Side-chain edits in a minibinder directed at a Saccharibacillus SseB family protein

The binder covered a broad surface of this SseB family protein from Saccharibacillus, taking in the long N-terminal helix, several shorter helices, and strands and loops bearing aromatic and aliphatic side chains. All structures and effects described here came from computational prediction and assessment of the interface, and none was measured.

Target sequence: MTEEQDQQRQQQVREAADLAAHFDVTVEQAREMQFAEGQTLIWTEAFKLDSWLILMKPSDDPQQPEPFFGNMDGHGWAFLFTDPMHAQVFGRNNNLVTPGGNVLIAKMKVDAMISWLEEIGRSGLYGARFNEGEQGWFIPVDGLRAMQDYVEIQETRRKELEADE

Starting binder, 84 residues: MRRRRRYASDGWEAVDLEVPLPPSDDDDDDDDPDVRLIPLGRKADADDDDEPLFTDEEAELLEREYRERLRRDRRLLRRGLWRR

Backbone model:
């Protein structure tokens, strides 16, 4: 392991930690706001990410990877994460690990992820849960594009108001 | 509505759904594939070529850095100094 490789790994660790803490604090702030404002805050940050992570079924066969879907109240849910720390905690806490003890995730560009989830929605997927746990949030799958558009419009409006003052 | 699913008595039960192939669309992504499978683990077998993203030491560092950042940001929130 070279010195440059050690620095790259440490940087990855710090980035994951910073991202996990950033979203947990964002959710804590959102909970002190009116619901619509809080959701806008959370989703503004989530849509700044280039990619999201999704929990995969623990399997030794990498040739047929499928997401893990959980059931709650007759609804199917996918589990998505802003960072690998949240994914690892969730998978381990729910014993969703490979025989080697690893949590398996897939990383996917946000637009591709939304399109994929929408297609799975036609087969019965109801929604997506992000960072499921104490500071988690959720959305029905058919609301993801609408939220993306709404946040983009609100960001544009906010920047225009700031420029006019 | 939020629901906590982490306490020991209420695990998540699996549901099987038909899964289409993920989008394997464009080549605009720098050499990054659209979908990457990444094992996340705290322990790996010694001498195994397939290592988890974080070793046990890195997982401990991760948790420490997370807690330090979390404490800092919560302090700033209480003082009204946290940025969005």
């Amino acid at each position: 392991m070279t010195e440059e490789q050690d620095q790259q790994r440490q940087q990855q660790v710090r980035e994951a930690a910073d991202l996990a803490a950033h979203f947990d604090v964002t959710v804590e702030q959102a909970r002190e706001m009116q619901f619509a404002e809080g959701q806008t805050l959370i989703w503004t940050e989530a849509f700044k990410l280039d990619s999201w992570l999704i929990l995969m079924k623990p399997s030794d066969d990498p040739q047929q990877p499928e997401p893990f879907f959980g059931n709650m109240d007759g609804h199917g849910w996918a589990f998505l994460f802003t960072d690998p720390m949240h994914a690892q905690v969730f998978g381990r806490n729910n014993n969703l690990v490979t025989p080697g003890g690893n949590v398996l995730i897939a990383k996917m560009k946000v637009d591709a992820m939304i399109s994929w989830l929408e297609e799975i929605g036609r087969s019965g997927l109801y929604g997506a849960r992000f960072n499921e746990g104490e500071q988690g949030w959720f959305i029905p799958v058919d609301g993801l594009r609408a939220m993306q558009d709404y946040v983009e419009i609100q960001e544009t409006r906010r920047k225009e108001l700031e420029a006019d003052e | 509505m939020r629901r906590r699913r982490r306490y020991a008595s209420d695990g998540w039960e699996a549901v099987d759904l038909e899964v289409p192939l993920p989008p394997s669309d464009d080549d605009d992504d720098d050499d990054d594939p659209d979908v990457r499978l990444i094992p996340l683990g705290r322990k790996a077998d010694a001498d195994d070529d397939d290592e988890p993203l974080f070793t046990d030491e890195e997982a401990e560092l991760l948790e420490r850095e997370y807690r330090e950042r979390l404490r800092r940001d919560r302090r700033l929130l209480r003082r009204g100094l946290w940025r969005r």

Each variant was compared with the parent sequence, meaning the best design up to that point. Edited residues belong to the binder, and the partners they touched belong to the target.

(1) The edit p.Asp29Gly removed an acidic loop side chain that had no persistent partner on the target. Predicted affinity was essentially unchanged. Gly29 likewise made no lasting contact, so the position appeared to lie outside the interface. The parent sequence was kept.

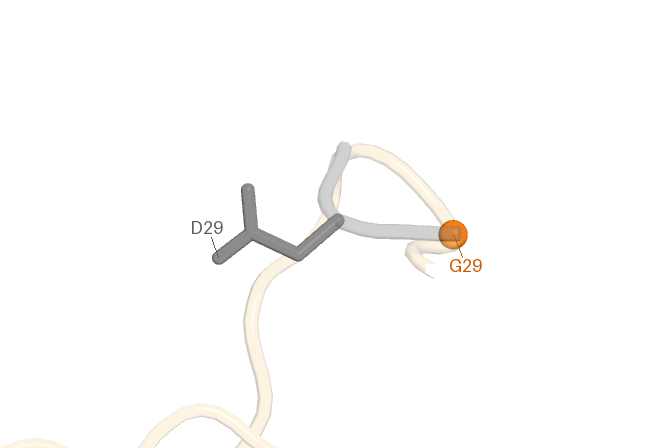
The site of p.Asp29Gly, with the old binder laid onto the new pose and no target residue near enough to draw; close-ups show old side chains in gray, new ones in orange and target residues in blue. The close-ups each come from a single predicted structure, whose polar contacts are dashed; some don't hold up in repeat predictions, and the text doesn't count them.

(2) In p.Arg69His, the original helix residue lay against target Asp18 and Ala21 and formed a salt bridge with Asp18. The variant came out behind in the prediction and was dropped. It could not be placed reliably on the target. Histidine, shorter and mostly uncharged, probably could not replace arginine's reach to the carboxylate.

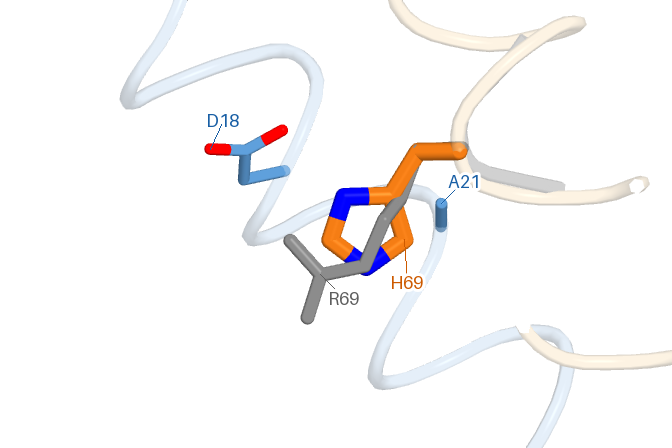
The edit p.Arg69His beside target Asp18 and Ala21.

(3) The variant p.Leu17Ile + p.Leu62Phe + p.Arg84Lys touched separate regions. Loop residue Leu17 had nestled among target Phe69, Ile120, Gly124 and Leu125, helix residue Leu62 had met Val13, Ala16, Ala17 and Met85, and terminal Arg84 had rested on Leu41. This was a poorer predicted binder, and it was discarded. Its binding mode was uncertain. Earlier branching at position 17 or a bulky ring at 62 may have spoiled a close hydrophobic fit, but the edits were not separated.

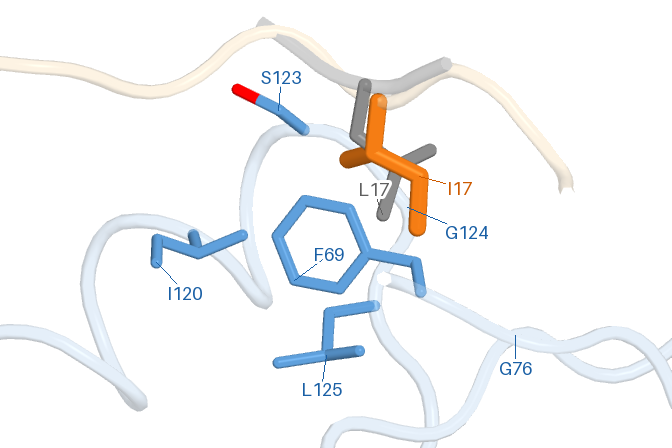
The edit p.Leu17Ile among target Phe69, Ile120, Gly124 and Leu125.

(4) In p.Asp29Asn + p.Leu40Ile + p.Tyr66Leu, Asp29 had been free of contacts. Strand residue Leu40 had touched target Pro84, Gln88, Val103 and Ile105, pairing its backbone with Val103. Helix residue Tyr66 had covered Ala17, Ala20, Ala21 and Met85 and hydrogen-bonded to Asp24. Predicted affinity decreased sharply, and the parent sequence stood. No dependable complex emerged. Since position 29 had tolerated glycine, the likelier causes were the reshaped side chain at 40, the loss of the ring and hydroxyl at 66, or both.

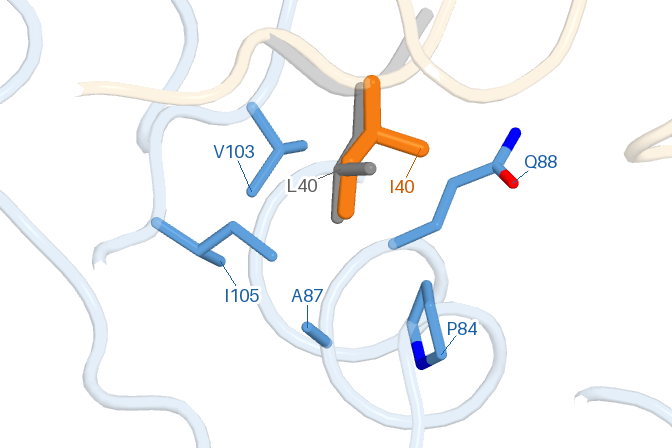
The edit p.Leu40Ile near target Pro84, Gln88, Val103 and Ile105.

(5) The edit p.Arg5Asp reversed a charge near the binder's N-terminus, where the arginine had no regular target contact. The modelled interaction stayed about as strong, and the edit was not adopted. Asp5 also found no partner. Binder Arg84 left target Leu41, suggesting that this contact mattered little.

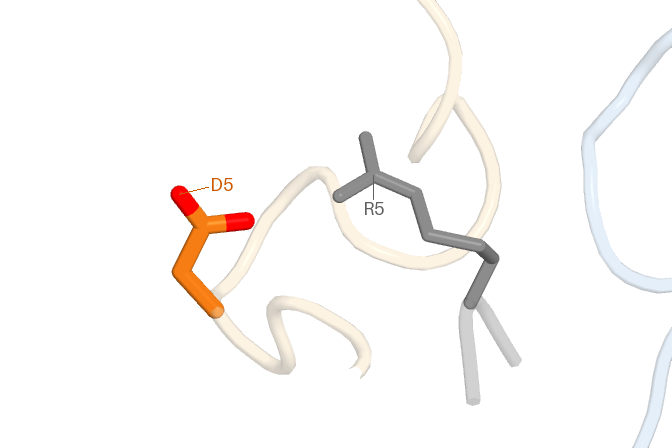
The site of p.Arg5Asp, with the old binder laid onto the new pose and no target residue within drawing range.

(6) The variant p.Arg6Ile + p.Arg84Lys replaced an unengaged loop arginine and the terminal one that touched target Leu41. It finished level in the prediction, leaving the parent sequence in place. Neither new residue held a contact, while binder Tyr66 settled against target Asp24. The tolerance of Lys84 pointed toward the leucine edits as the source of the setback in variant 3.

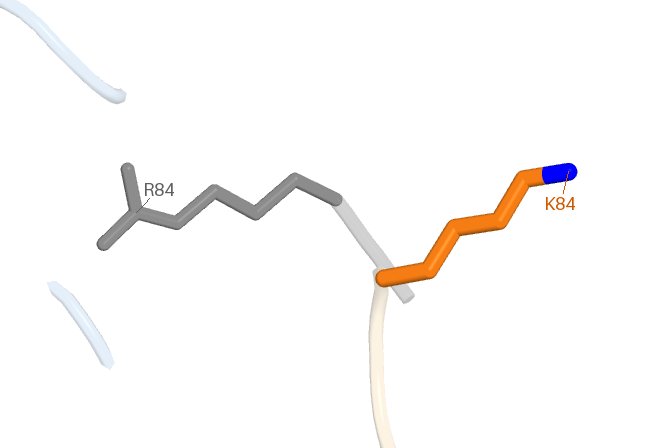
The site of p.Arg84Lys, with the old binder laid onto the new pose and no target residue close enough to show.

(7) With p.Ile38Val, a strand residue that lay against target Ile105 and shared a backbone hydrogen bond with it was shortened by one carbon. Predicted affinity increased, and the variant became the parent sequence. Val38 itself made no stable contact, but binder Asp50 gained hydrogen bonds to target Thr98 and Asn102. The strand and following loop may have shifted, although the contacts did not clearly explain the gain.

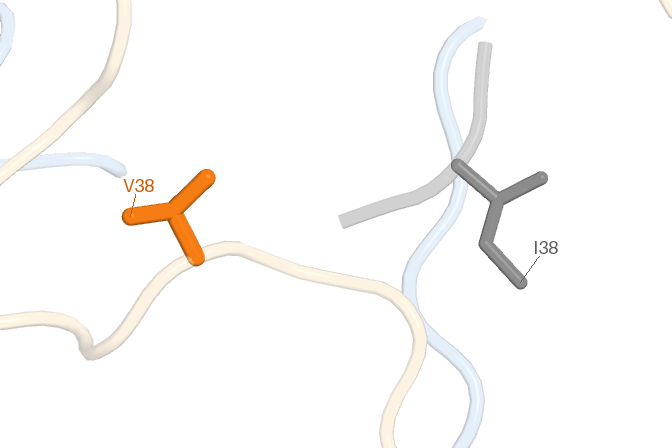
The site of p.Ile38Val, with the old binder laid onto the new pose and no target residue near enough to appear.

(8) The variant p.Leu40Lys + p.Arg42Phe + p.Tyr66Trp altered Leu40, which now touched target Pro65, the unengaged loop residue Arg42, and Tyr66, still on its alanine-rich patch beside Asp24. It came out far behind in the prediction and was set aside. Lys40 had no steady partner, whereas Phe42 reached target Arg9 and Gln12. Trp66 kept the Asp24 hydrogen bond but traded Ala17 for His86 and Val89, and binder Arg69 slipped off target Ala21. A charge at the formerly hydrophobic position 40, or a larger ring displacing the helix, could have outweighed the new contacts.

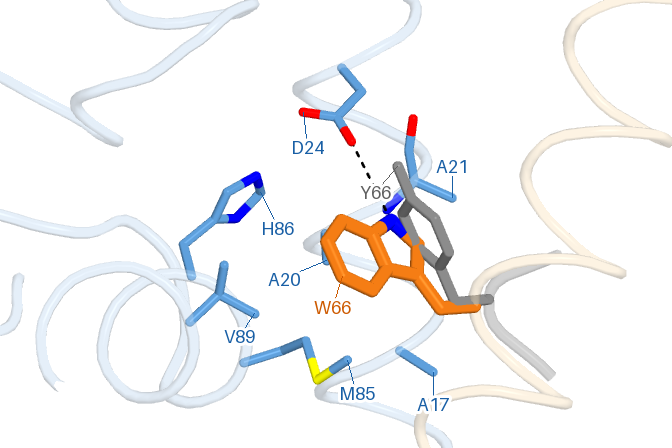
The edit p.Tyr66Trp with target Ala17, Ala20, Ala21, Asp24, Met85, His86 and Val89.

(9) In p.Asp34Ile + p.Arg42Lys + p.Ala59Leu, loop residue Asp34 had only grazed target Lys107, Met108 and Lys109, and neither Arg42 nor helix residue Ala59 had a lasting contact. The modelled interaction got stronger, and all three edits were carried forward. Ile34 paired its backbone with target Lys109, Lys42 made a backbone hydrogen bond to Asn102, and Leu59 brushed Gln88. Binder Val38 recovered the backbone pairing with target Ile105, while binder Asp50 lost its recent hydrogen bonds. Isoleucine favors extended backbones and may have lengthened the strand pairing, but no edit could be credited alone.

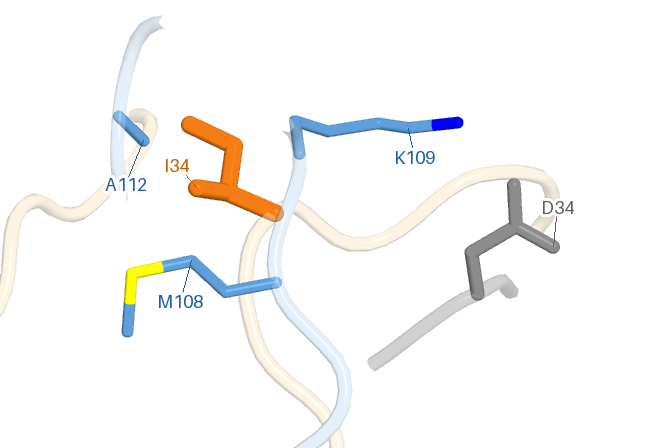
The edit p.Asp34Ile near target Met108, Lys109 and Ala112, with the old binder laid onto the new pose.

(10) The variant p.Glu13Phe + p.Arg74His changed a loop residue bonded through its backbone to target Asn71 and a helix residue salt-bridged to Glu28. The result was a poorer predicted binder, which was not retained. Phe13 preserved the backbone bond, and His74 exchanged the salt bridge for a hydrogen bond. Binder Leu21 gained hydrophobic contacts, but binder Trp12 left target Phe68, and binder Leu17 left Ile120 and Gly124. Weaker charge pairing or the disturbed loop may have been responsible.

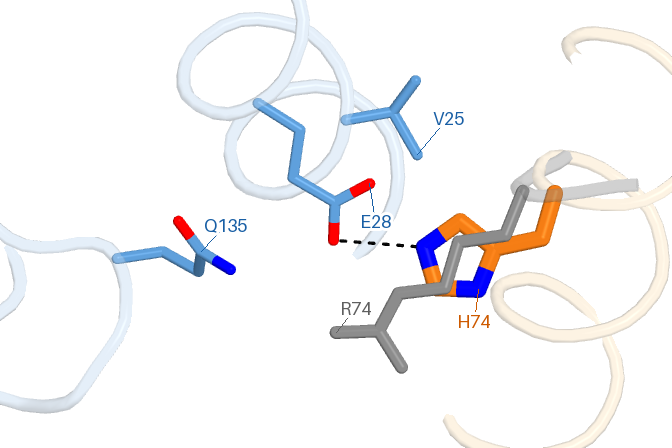
The edit p.Arg74His with target Val25, Glu28 and Gln135.

(11) In p.Trp12Thr + p.Ile34Pro, the tryptophan had filled a largely aromatic site including target Phe68, Gly70, Met72, Trp77, Phe79, Phe90 and Arg129, and Ile34 had paired with Lys109. Predicted affinity decreased, so the parent sequence remained. Thr12 reached only Phe68, Gly70 and Phe79, and Pro34 lost hold of the target. Both changes were plausibly costly, since threonine cannot fill an indole's space and proline has no backbone NH to donate.

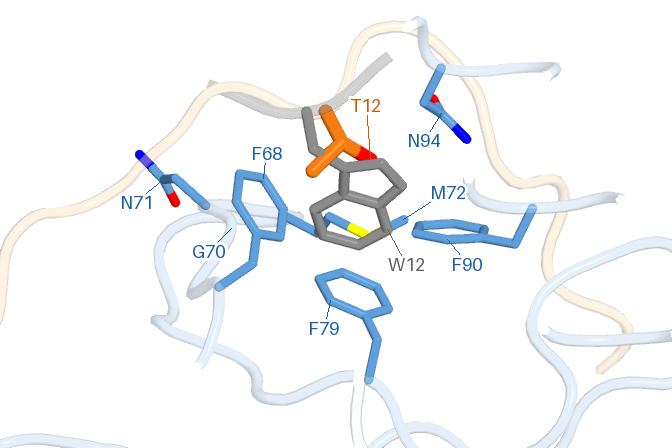
The edit p.Trp12Thr with target Phe68, Gly70, Met72, Phe79 and Phe90.

(12) The variant p.Val15Ile + p.Leu53Glu involved two loop positions. Val15 had touched target Asn71 and paired its backbone with Phe69, while Leu53 had lain on Pro84 and made a backbone hydrogen bond to Arg9. This variant came out ahead in the prediction and became the parent sequence. Both hydrogen bonds survived, Ile15 added side-chain contact with Phe69, and Glu53 gave up Pro84. Fuller packing at 15 or an acidic group near target Arg9 may have helped, though Glu53 showed no salt bridge.

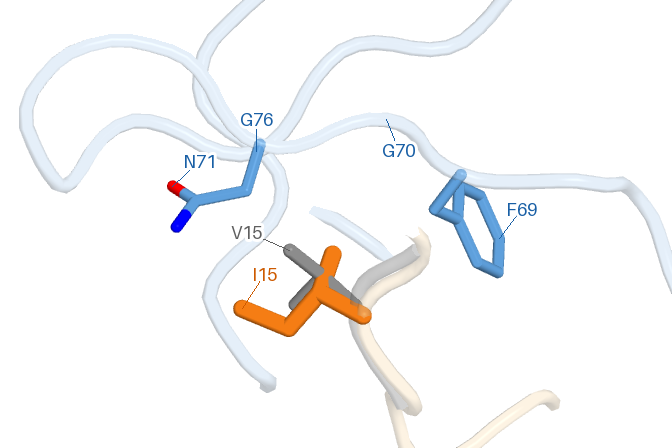
The edit p.Val15Ile with target Phe69, Gly70, Asn71 and Gly76.

(13) In p.Ala14Glu + p.Pro33Ala, both in loops, Ala14 had rested on target Phe68 and Pro33 had lightly touched Lys109. The modelled interaction got weaker, and neither edit was kept. Glu14 retained Phe68 and formed a salt bridge with target Lys57, while Ala33 made no steady contact. Target Lys109 lost both its salt bridge with binder Asp32 and its backbone pairing with binder Ile34. The rigid proline may have held those neighbors in position.

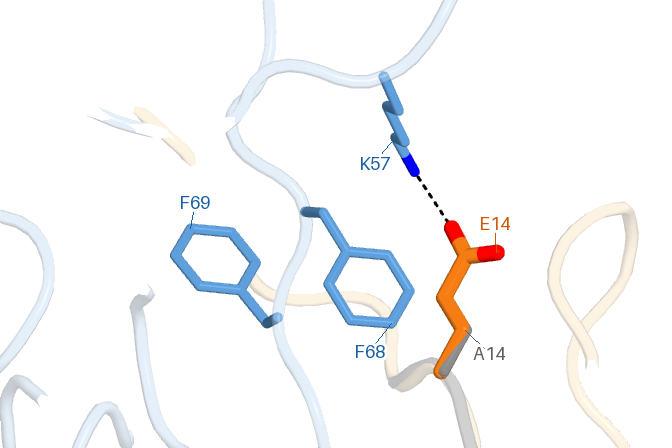
The edit p.Ala14Glu with target Lys57, Phe68 and Phe69.

(14) The variant p.Asp32Gly + p.Glu51Gly + p.Leu70Asp replaced loop residues salt-bridged to target Lys109 and Arg9, respectively, and a helix leucine lying on Ala21. Asp32 had also sat near the like-charged target Asp50. Predicted affinity fell steeply, and the variant was rejected. The prediction gave no trustworthy placement. Lost charge pairs, floppier loops and a carboxylate on a nonpolar spot near target Asp24 could each have contributed.

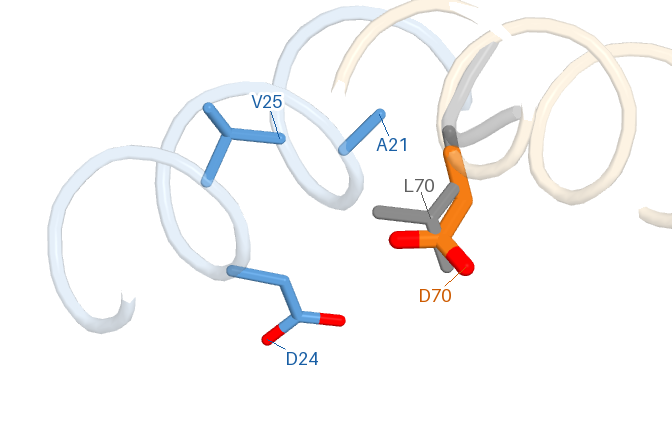
The edit p.Leu70Asp near target Ala21, Asp24 and Val25, with the variant laid onto the earlier design's pose.

(15) In p.Ala14Glu + p.Pro20Lys, Ala14 again started on target Phe68, and loop residue Pro20 had touched Glu119 and Ile120, with a backbone hydrogen bond to Trp116. Predicted affinity hardly moved, and the parent sequence was retained. Lys20 kept that bond but lay against target Gln64. Glu14 bridged to target Lys57 as binder Asp16 lost its own bridge there, so one charge pair apparently replaced another. This made p.Pro33Ala the likelier, though unproven, liability in variant 13.

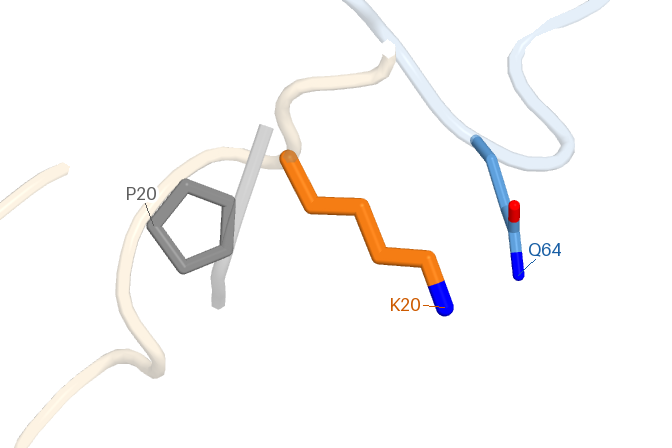
The edit p.Pro20Lys beside target Gln64, with the old binder laid onto the new pose.

The best design overall was variant 12, carrying p.Val15Ile + p.Asp34Ile + p.Ile38Val + p.Arg42Lys + p.Leu53Glu + p.Ala59Leu. It was a far better predicted binder than the starting design, with a confidently modelled interface.

Final binder: MRRRRRYASDGWEAIDLEVPLPPSDDDDDDDDPIVRLVPLGKKADADDDDEPEFTDEELELLEREYRERLRRDRRLLRRGLWRR

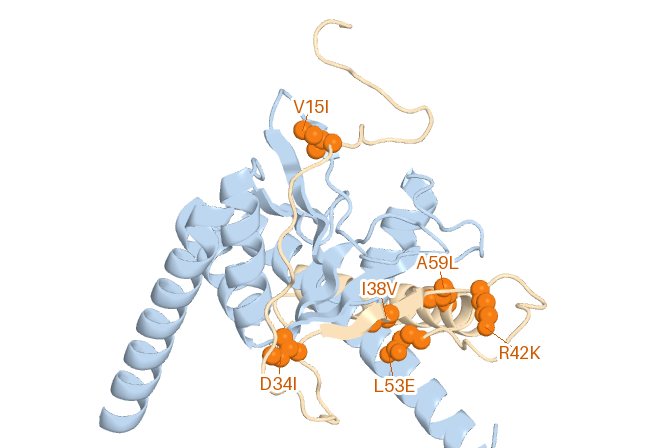
The whole final complex, with the target in pale blue, the binder in pale orange and side chains that differ from the start as orange spheres.

Taken together, the predictions favored a binder that engaged this target through a loop, a strand and a helix. In the binder's loop, they favored a large aromatic at 12 for the site around target Phe79 and Phe90, isoleucine at 15 against Phe69, and leucine at 17 beside Ile120 and Leu125. Along the strand, they favored backbone pairing with target Lys109, Lys107, Ile105 and Val103, supported by binder Pro33, Ile34, Val38 and Leu40. On the helix, they favored binder Leu62, Tyr66 and Leu70 over the target's small nonpolar residues, with Arg69 and Arg74 facing target Asp18 and Glu28. Acidic binder residues at 32 and 51 complemented target Lys109 and Arg9.

The changes to avoid, according to the predictions, were histidine in place of the bridging arginines, a small residue at 12, proline at 34, charges at 40 or 70, and reshaped side chains at 17, 40, 62 or 66. Of these, only p.Arg69His was tested alone, so the others remained inferences from combined edits. Changes at binder positions 5, 6, 29 and 84 made little predicted difference.